The target is the addiction module toxin RelE from Pseudomonadota.

Target sequence: MQTAVETPTFTRQAEDLFNEDEKRELIDFLAANPMAGTRIPGTGGVRKIRYSAQGRGKRGGARVIYFFGGKAMPVYALLVYGKAVKTDLSHSERKTVSALVKEIKREQRRRYGT

Starting antibody Fv, with heavy and light chains each numbered sequentially: VH: QVQLQQSGAELVKPGASVKLSCKASGYSFEQGDIHWVKQRPGQGLEWIGEIRTRTGKTNYNQIFEGKATLTVDKSSTTAYLQLSSLTSEDSAVYYCARFSLLIYSLLYWGQGTSVTVSS VL: DIVMTQSPSSLTVTAGEKVTMTCKSSQSQGYGLFKPFTYTWYQQIPGQPPKLLIYWASVRLSGVPDRFTGSGSGTDFTLTISSVQAEDLAVYYCQNNNFKTITFGVGTKLELK

Folding the sequences together gives this model.
């Protein structure tokens, strides 16, 4: 339904957590379910969701950080990391993610004239 | 809080090898790649390569293949740069730096280790 | 591989002047919307390690003064210091990361008269 776009950061992090088929499944899940995650306050529309890949027990516990700005934009997969690494973004990490969303919105406007 | 403490200056002979260390603290070692950068006196920055601290997977600048070897020891949260077959061209300051995947840049830098190759 | 051409090689200015330095990549990377995100500016004060100033081509790292501005598009990127201060005397490096290799520009040395 929605188009989904990976950031370079997400792509690199996903290499450590998922094989190619599992990553495709995750991206398809986000595209189909853009509002399933919980909003992260103060980030301009960033959401978090816990995700378990089908058939992959050890690697199923991942935290996915993504941006959904509405139906006129792709869903942006921003970060992904294992649950054992950390549970939530720090204050400074949230500020940086918010800055990333701001830059995504700016580049979207520049390229598409909105 | 993030700190990269590098080993002390090295004075070495041509043809020898040296192993430089970079002790990381203040973050989860397995969440960041360590990069190494060379700077000859009065010269610019040269990227040597990177090592994924979780897996030990390396990626080298082609010009340093065969010269540099990157390793990590997770138990001591330490990254290593080994330089082999030293020549005067290897006399430089060597930096380790932590790559931040969030901003996609080298955010935290060690203080540098000076290597002097002389007979 | 990508080549980063940084100019000028040096600048000598009076405190308070505006300076601009540029960095050109040899090719336009096909990262679409994320192309600016592969460009970084560093400051290196003599005797110190490099320090990150600007990431994603234009975003200041927290703690970097407002007088530093990064901008650019395509293959052309600039760092501007709106009013140079004594503590800004350094060499400035641009950097590209094409997801395989990191390439630095040769640096621009900033000096006071």
């Amino acid at each position: 339904m929605q188009t989904a776009v990976e950031t370079p950061t997400f792509t690199r992090q996903a290499e450590d957590l998922f094989n190619e088929d599992e990553k495709r499944e995750l991206i398809d899940f986000l595209a189909a379910n853009p509002m399933a995650g919980t909003r992260i306050p103060g980030t301009g529309g960033v959401r978090k969701i816990r995700y378990s890949a089908q058939g992959r027990g050890k690697r199923g516990g991942a935290r996915v950080i993504y941006f959904f700005g509405g139906k006129a934009m792709p869903v942006y997969a921003l970060l992904v990391y294992g649950k054992a690494v950390k549970t939530d973004l720090s204050h400074s990490e949230r500020k940086t993610v918010s800055a990333l969303v701001k830059e995504i919105k700016r580049e979207q406007r520049r390229r598409y004239g909105t | 809080q993030v700190q990269l403490q590098q080993s002390g200056a090295e004075l070495v002979k041509p043809g020898a090898s040296v192993k430089l260390s970079c002790k990381a603290s203040g973050y989860s070692f397995e969440q960041g790649d360590i990069h190494w950068v060379k700077q000859r006196p009065g010269q610019g920055l040269e990227w040597i390569g990177e090592i994924r601290t979780r897996t030990g997977k390396t990626n080298y600048n082609q010009i340093f293949e065969g010269k540099a070897t990157l390793t990590v020891d997770k138990s001591s949260t330490t990254a290593y740069l080994q330089l082999s077959s030293l020549t005067s061209e290897d006399s430089a300051v060597y930096y380790c730096a932590r790559f931040s995947l969030l901003i996609y840049s080298l955010l935290y830098w060690g203080q540098g280790t000076s290597v002097t190759v002389s007979s | 591989d990508i080549v980063m051409t940084q100019s000028p090689s040096s600048l000598t200015v009076t405190a308070g002047e505006k300076v601009t330095m540029t960095c050109k990549s040899s090719q336009s990377q096909g990262y679409g919307l994320f192309k600016p995100f592969t460009y970084t500016w560093y400051q290196q004060i003599p005797g110190q390690p490099p320090k990150l100033l600007i990431y994603w081509a234009s975003v200041r790292l927290s703690g970097v003064p407002d007088r530093f501005t990064g901008s650019g598009s395509g293959t052309d990127f600039t760092l501007t210091i709106s009013s140079v201060q004594a503590e800004d005397l350094a060499v400035y490096y641009c950097q590209n990361n094409n997801f395989k290799t990191i390439t630095f520009g040769v640096g621009t040395k900033l000096e006071l008269k």

Every structure and binding outcome described here is a computed prediction, not a measurement.

The first variant makes the change light W56S in CDR-L2. Judged against the starting design, its predicted hold on the target is looser. The tryptophan lies against target A99 and L100, whereas serine only grazes L100. This nonpolar patch of helix probably needs a broad side chain to cover it, and light W56 stays.

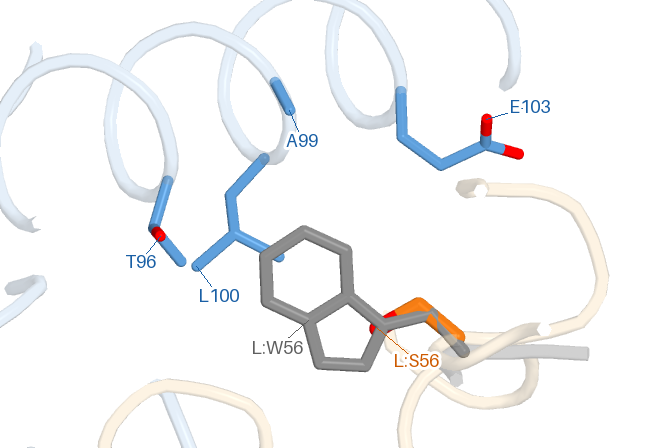
Light W56S beside target T96, A99, L100 and E103, with the old side chain gray, the new one orange and target residues blue. In every panel, a dashed line is a polar contact in that particular model; the discussion ignores those that don't recur across predictions.

The next variant combines heavy R52L, heavy Y104R and light S58H. There is reason to expect much weaker binding. Beforehand, heavy R52 forms salt bridges with target E15 and D16, heavy Y104 rests on target P8 and T9, and light S58 brushes target E103 and R106. The variant cannot be placed reliably on the target, so its contacts are unknown and no single change can be blamed. None is kept.

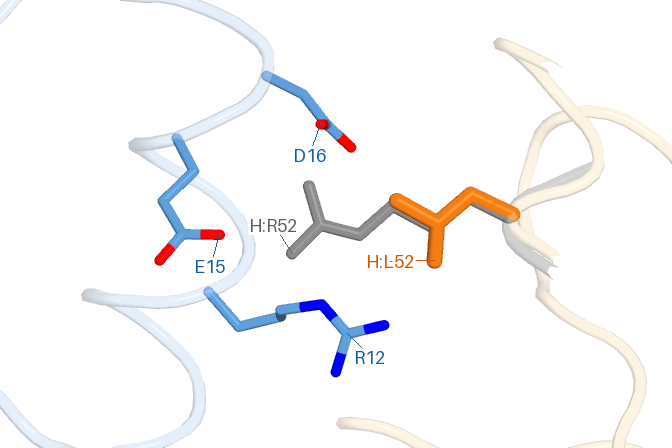
Heavy R52L near target R12, E15 and D16, with the variant laid onto the earlier design's pose.

Heavy Q31N, heavy L101N and light F99D come together. Their predicted effect on binding is essentially nil. Heavy N101 keeps the backbone hydrogen bond to target T9 and replaces packing against target R12 with a hydrogen bond. Heavy N31 scarcely reaches target V85, and light D99 gives up the phenylalanine's contact with target P8. Gains and losses may cancel, and the starting sequence remains the working design.

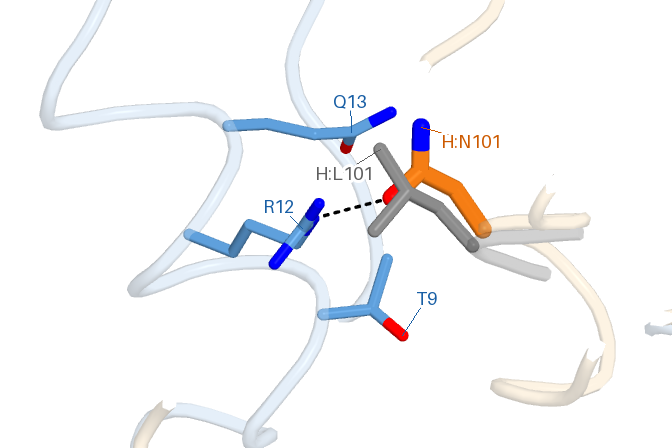
Heavy L101N with target T9, R12 and Q13.

Light L33I moves a side-chain branch in CDR-L1. Compared with the working design, the modelled hold is firmer. Leucine meets target E107, while isoleucine also reaches Y76 and I104. Since the two side chains match in size, the advantage probably lies in how their shapes fit this partly nonpolar surface. The change is carried forward.

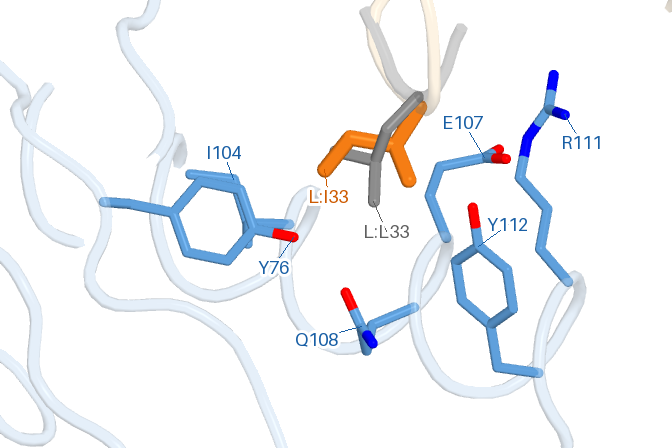
Light L33I among target Y76, I104, E107, Q108, R111 and Y112.

Light K35A, P36F and F99L are then made together, and binding is expected to be stronger. Where light P36 only skims target E107, phenylalanine lies across L100, E103 and E107, plausibly covering the leucine and the methylene groups of the glutamates. Light position 35 makes no lasting contact before or after, and light L99 still rests on target P8. Nearby, light F34 and F37 extend their contacts along target V5 to T7, although heavy E50 loses its salt bridge to target R12. The gain belongs to the set, and all three changes enter the working design.

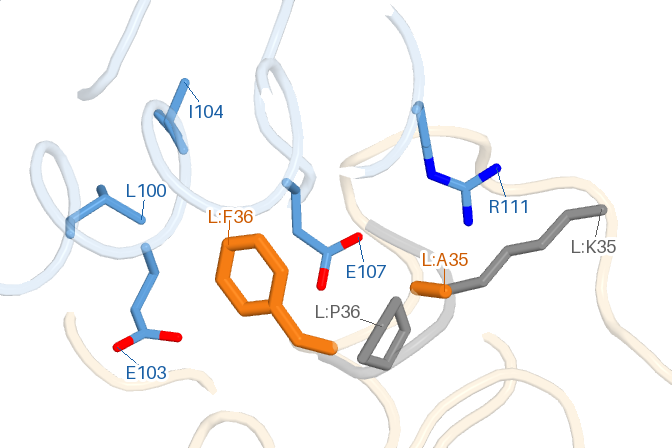
Light P36F and K35A near target L100, E103, I104, E107 and R111.

For light I33Y, the predicted effect is a decrease in binding. In the working design, the isoleucine sits against target Y76, E107 and Q108. Tyrosine keeps Y76 but trades the other two for target V5, P74, R111 and Y112. The ring may be too large for the spot that isoleucine fills, and its wider reach does not appear to compensate. Isoleucine stays.

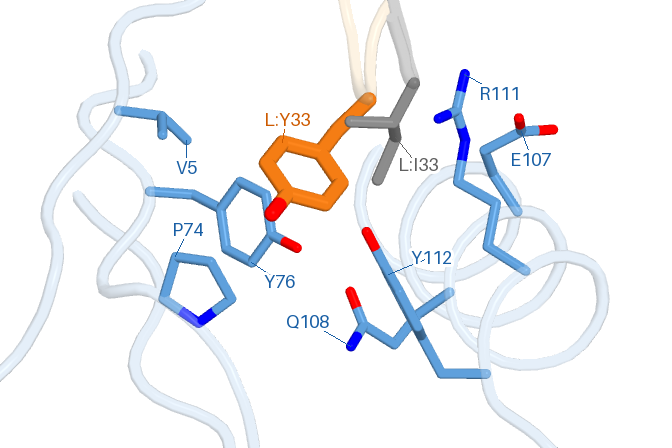
Light I33Y among target V5, P74, Y76, E107, Q108, R111 and Y112.

Light Y55H alters a framework residue. Against the working design, its computed hold is neither firmer nor looser. Tyrosine makes only glancing contact with target T96, and histidine has no steady partner, so there seems to be little to lose here. The change is not adopted.

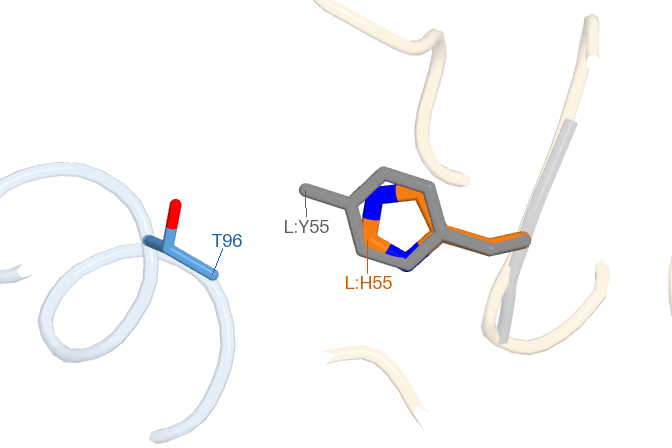
Light Y55H near target T96.

Heavy Q31N, in CDR-H1, is now tried alone. Binding is expected to stay about the same. Shorter by one methylene, asparagine largely withdraws from target V85, and heavy R54 also loses a salt bridge to target D16. Neither contact appears decisive in this setting. The working design keeps glutamine.

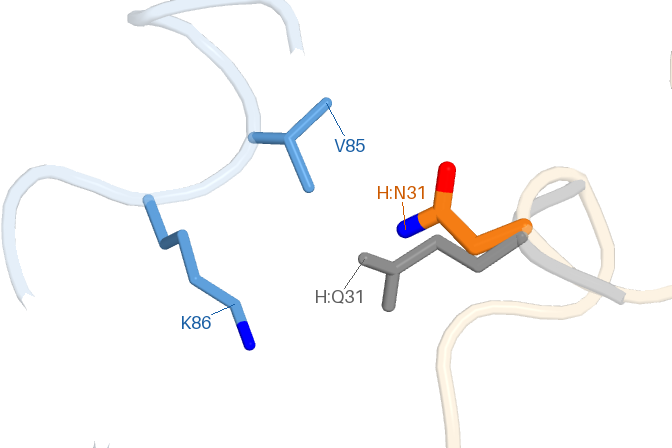
Heavy Q31N beside target V85 and K86.

Light F36Y adds a hydroxyl to a CDR-L1 ring. The predicted result is a large decrease in binding. Phenylalanine covers target L100, E103 and E107, but tyrosine retains only E107. Light S58 also loses its hydrogen bond to target E103, and light F37 and heavy Y104 come away from target T7 and T9, respectively. A likely explanation is that the site cannot accommodate a polar tip, so the ring shifts and disturbs the surrounding interface. Phenylalanine is retained.

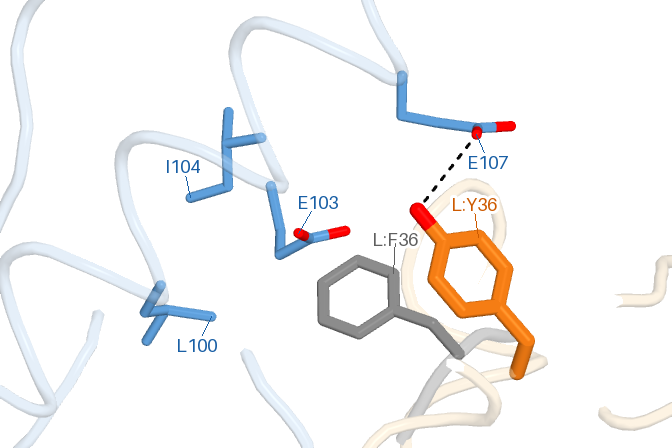
Light F36Y with target L100, E103, I104 and E107.

Heavy R52I removes a charge from CDR-H2. Relative to the working design, the predicted hold is looser. Arginine pairs with target E15 and D16 while lying against the like-charged R12. With isoleucine, the antibody adopts a different pose, in which this residue meets target R110 and R111. The salt bridges therefore seem to help set the orientation, outweighing any repulsion from R12. The change is dropped.

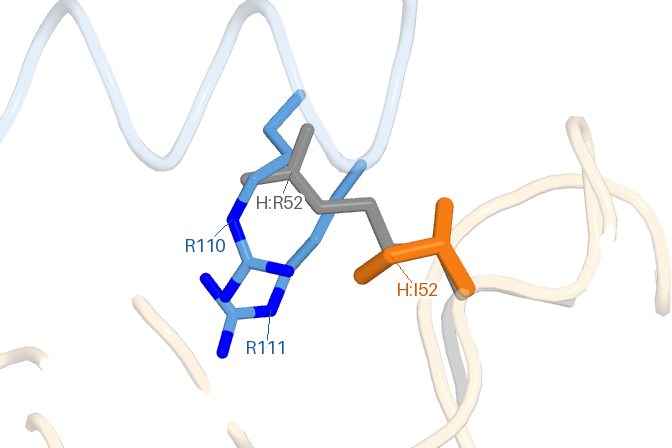
Heavy R52I near target R110 and R111, with the old binder laid onto the new pose.

With light F37H, there is reason to expect weaker binding. Phenylalanine spans target T7 and P8 and the helix residue L100. Histidine keeps P8 and gains a hydrogen bond to target T9, but lets go of T7 and L100. A nonpolar ring joining two segments of the target appears to be worth more than the new polar bond, and light F37 stays.

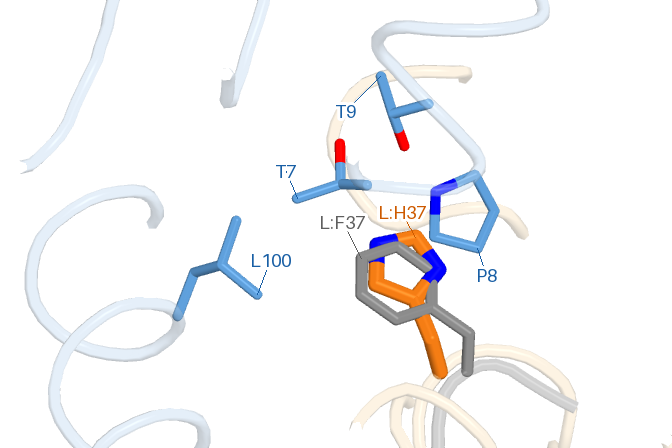
Light F37H among target T7, P8, T9 and L100.

Heavy Q31N, D33N and Y104N introduce three asparagines. The computed effect on binding is a decrease. Heavy position 33 loses its salt bridge to target R12, heavy position 104 leaves target P8 and T9, and heavy N31 only brushes target V85. Salt bridges from heavy R52 to target E15 and from heavy R54 to target D16 also disappear. Since Q31N alone makes little difference, the other two changes are the likelier causes, though their shares cannot be separated. The variant is set aside.

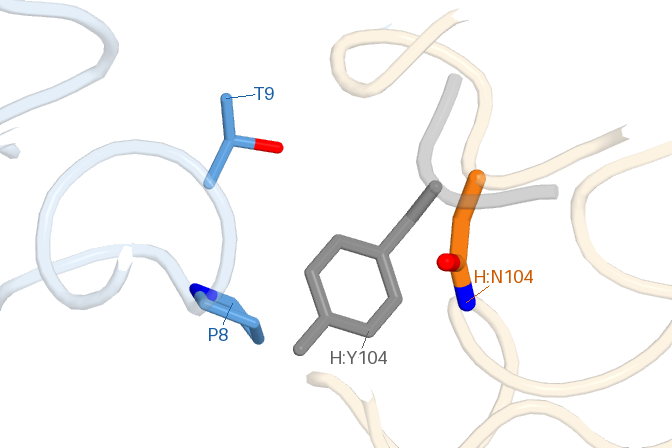
Heavy Y104N beside target P8 and T9.

Another variant joins heavy R54K, heavy L102F and light Y55N. Its modelled hold is looser than that of the working design. Lysine hardly reaches target D16, with which arginine forms a salt bridge. Phenylalanine keeps the leucine's contacts with target L79, E93 and T96 and adds V97, while light N55 loses a faint touch on T96. Light L99 also leaves target P8. Lost charge pairing or added bulk could be responsible, but the contacts do not settle the cause. None of these changes is kept.

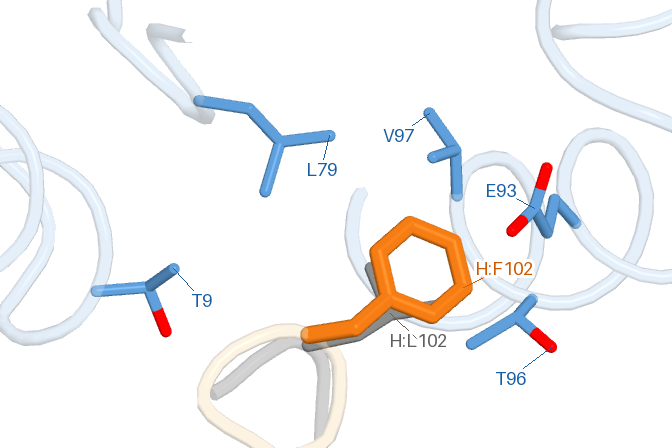
Heavy L102F among target T9, L79, E93, T96 and V97.

Heavy R52W is combined with light G32E and F36K, and binding is expected to be much weaker. Tryptophan still lies against target R12, E15 and D16 but cannot form the arginine's salt bridges. Light E32 keeps the backbone hydrogen bond to target R111 and adds packing and a salt bridge there. Light K36 pairs with target E103 but gives up the ring's packing along the helix, and light F37 leaves target T7 and P8. The new charge pairs apparently fail to repay these losses, which is consistent with the single changes at heavy 52 and light 36. The working design stands.

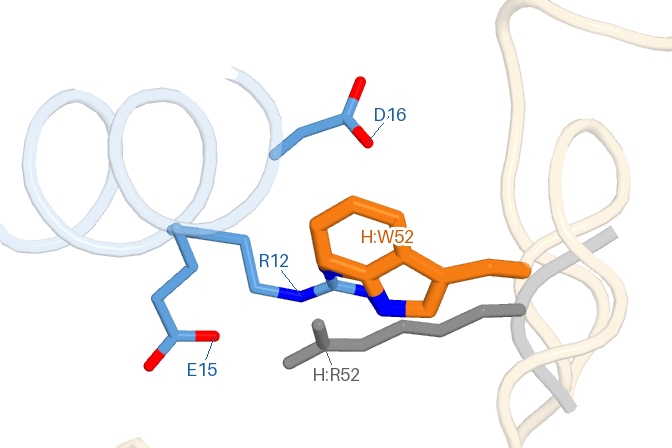
Heavy R52W with target R12, E15 and D16.

The best design overall carries light L33I, K35A, P36F and F99L, with the heavy chain unchanged. It is predicted to bind far better than the starting design, and its interface is modelled with confidence.

Final sequence: VH: QVQLQQSGAELVKPGASVKLSCKASGYSFEQGDIHWVKQRPGQGLEWIGEIRTRTGKTNYNQIFEGKATLTVDKSSTTAYLQLSSLTSEDSAVYYCARFSLLIYSLLYWGQGTSVTVSS VL: DIVMTQSPSSLTVTAGEKVTMTCKSSQSQGYGIFAFFTYTWYQQIPGQPPKLLIYWASVRLSGVPDRFTGSGSGTDFTLTISSVQAEDLAVYYCQNNNLKTITFGVGTKLELK

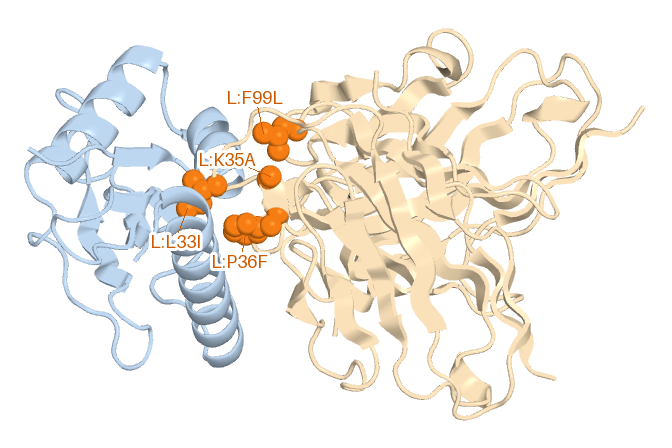
The whole final complex, with the target pale blue, the binder pale orange and side chains that differ from the start as orange spheres.

Against RelE, the predictions favor a closely fitted nonpolar CDR-L1. This means isoleucine at light 33 against target Y76, E107 and Q108, and phenylalanines at light 36 and 37 covering target T7, P8, L100, E103 and E107. Light F34, never varied, adds broad contact with target V5 to P8, Y76 and I104. A large aromatic side chain is favored at light 56, over target A99 and L100.

On the heavy chain, the predictions favor complementary charge, most clearly arginine at heavy 52 facing target E15 and D16. Support for heavy D33 against target R12, heavy R54 against target D16, heavy L102 against target L79, E93 and T96, and heavy Y104 against target P8 and T9 comes only from combined changes. Heavy 31 and light 55 tolerate the single changes tried. The changes to avoid are a small residue at light 56, a bulky ring at light 33, polar groups at light 36 or 37, and loss of the charge at heavy 52, even when the variant offers a new hydrogen bond or salt bridge in return.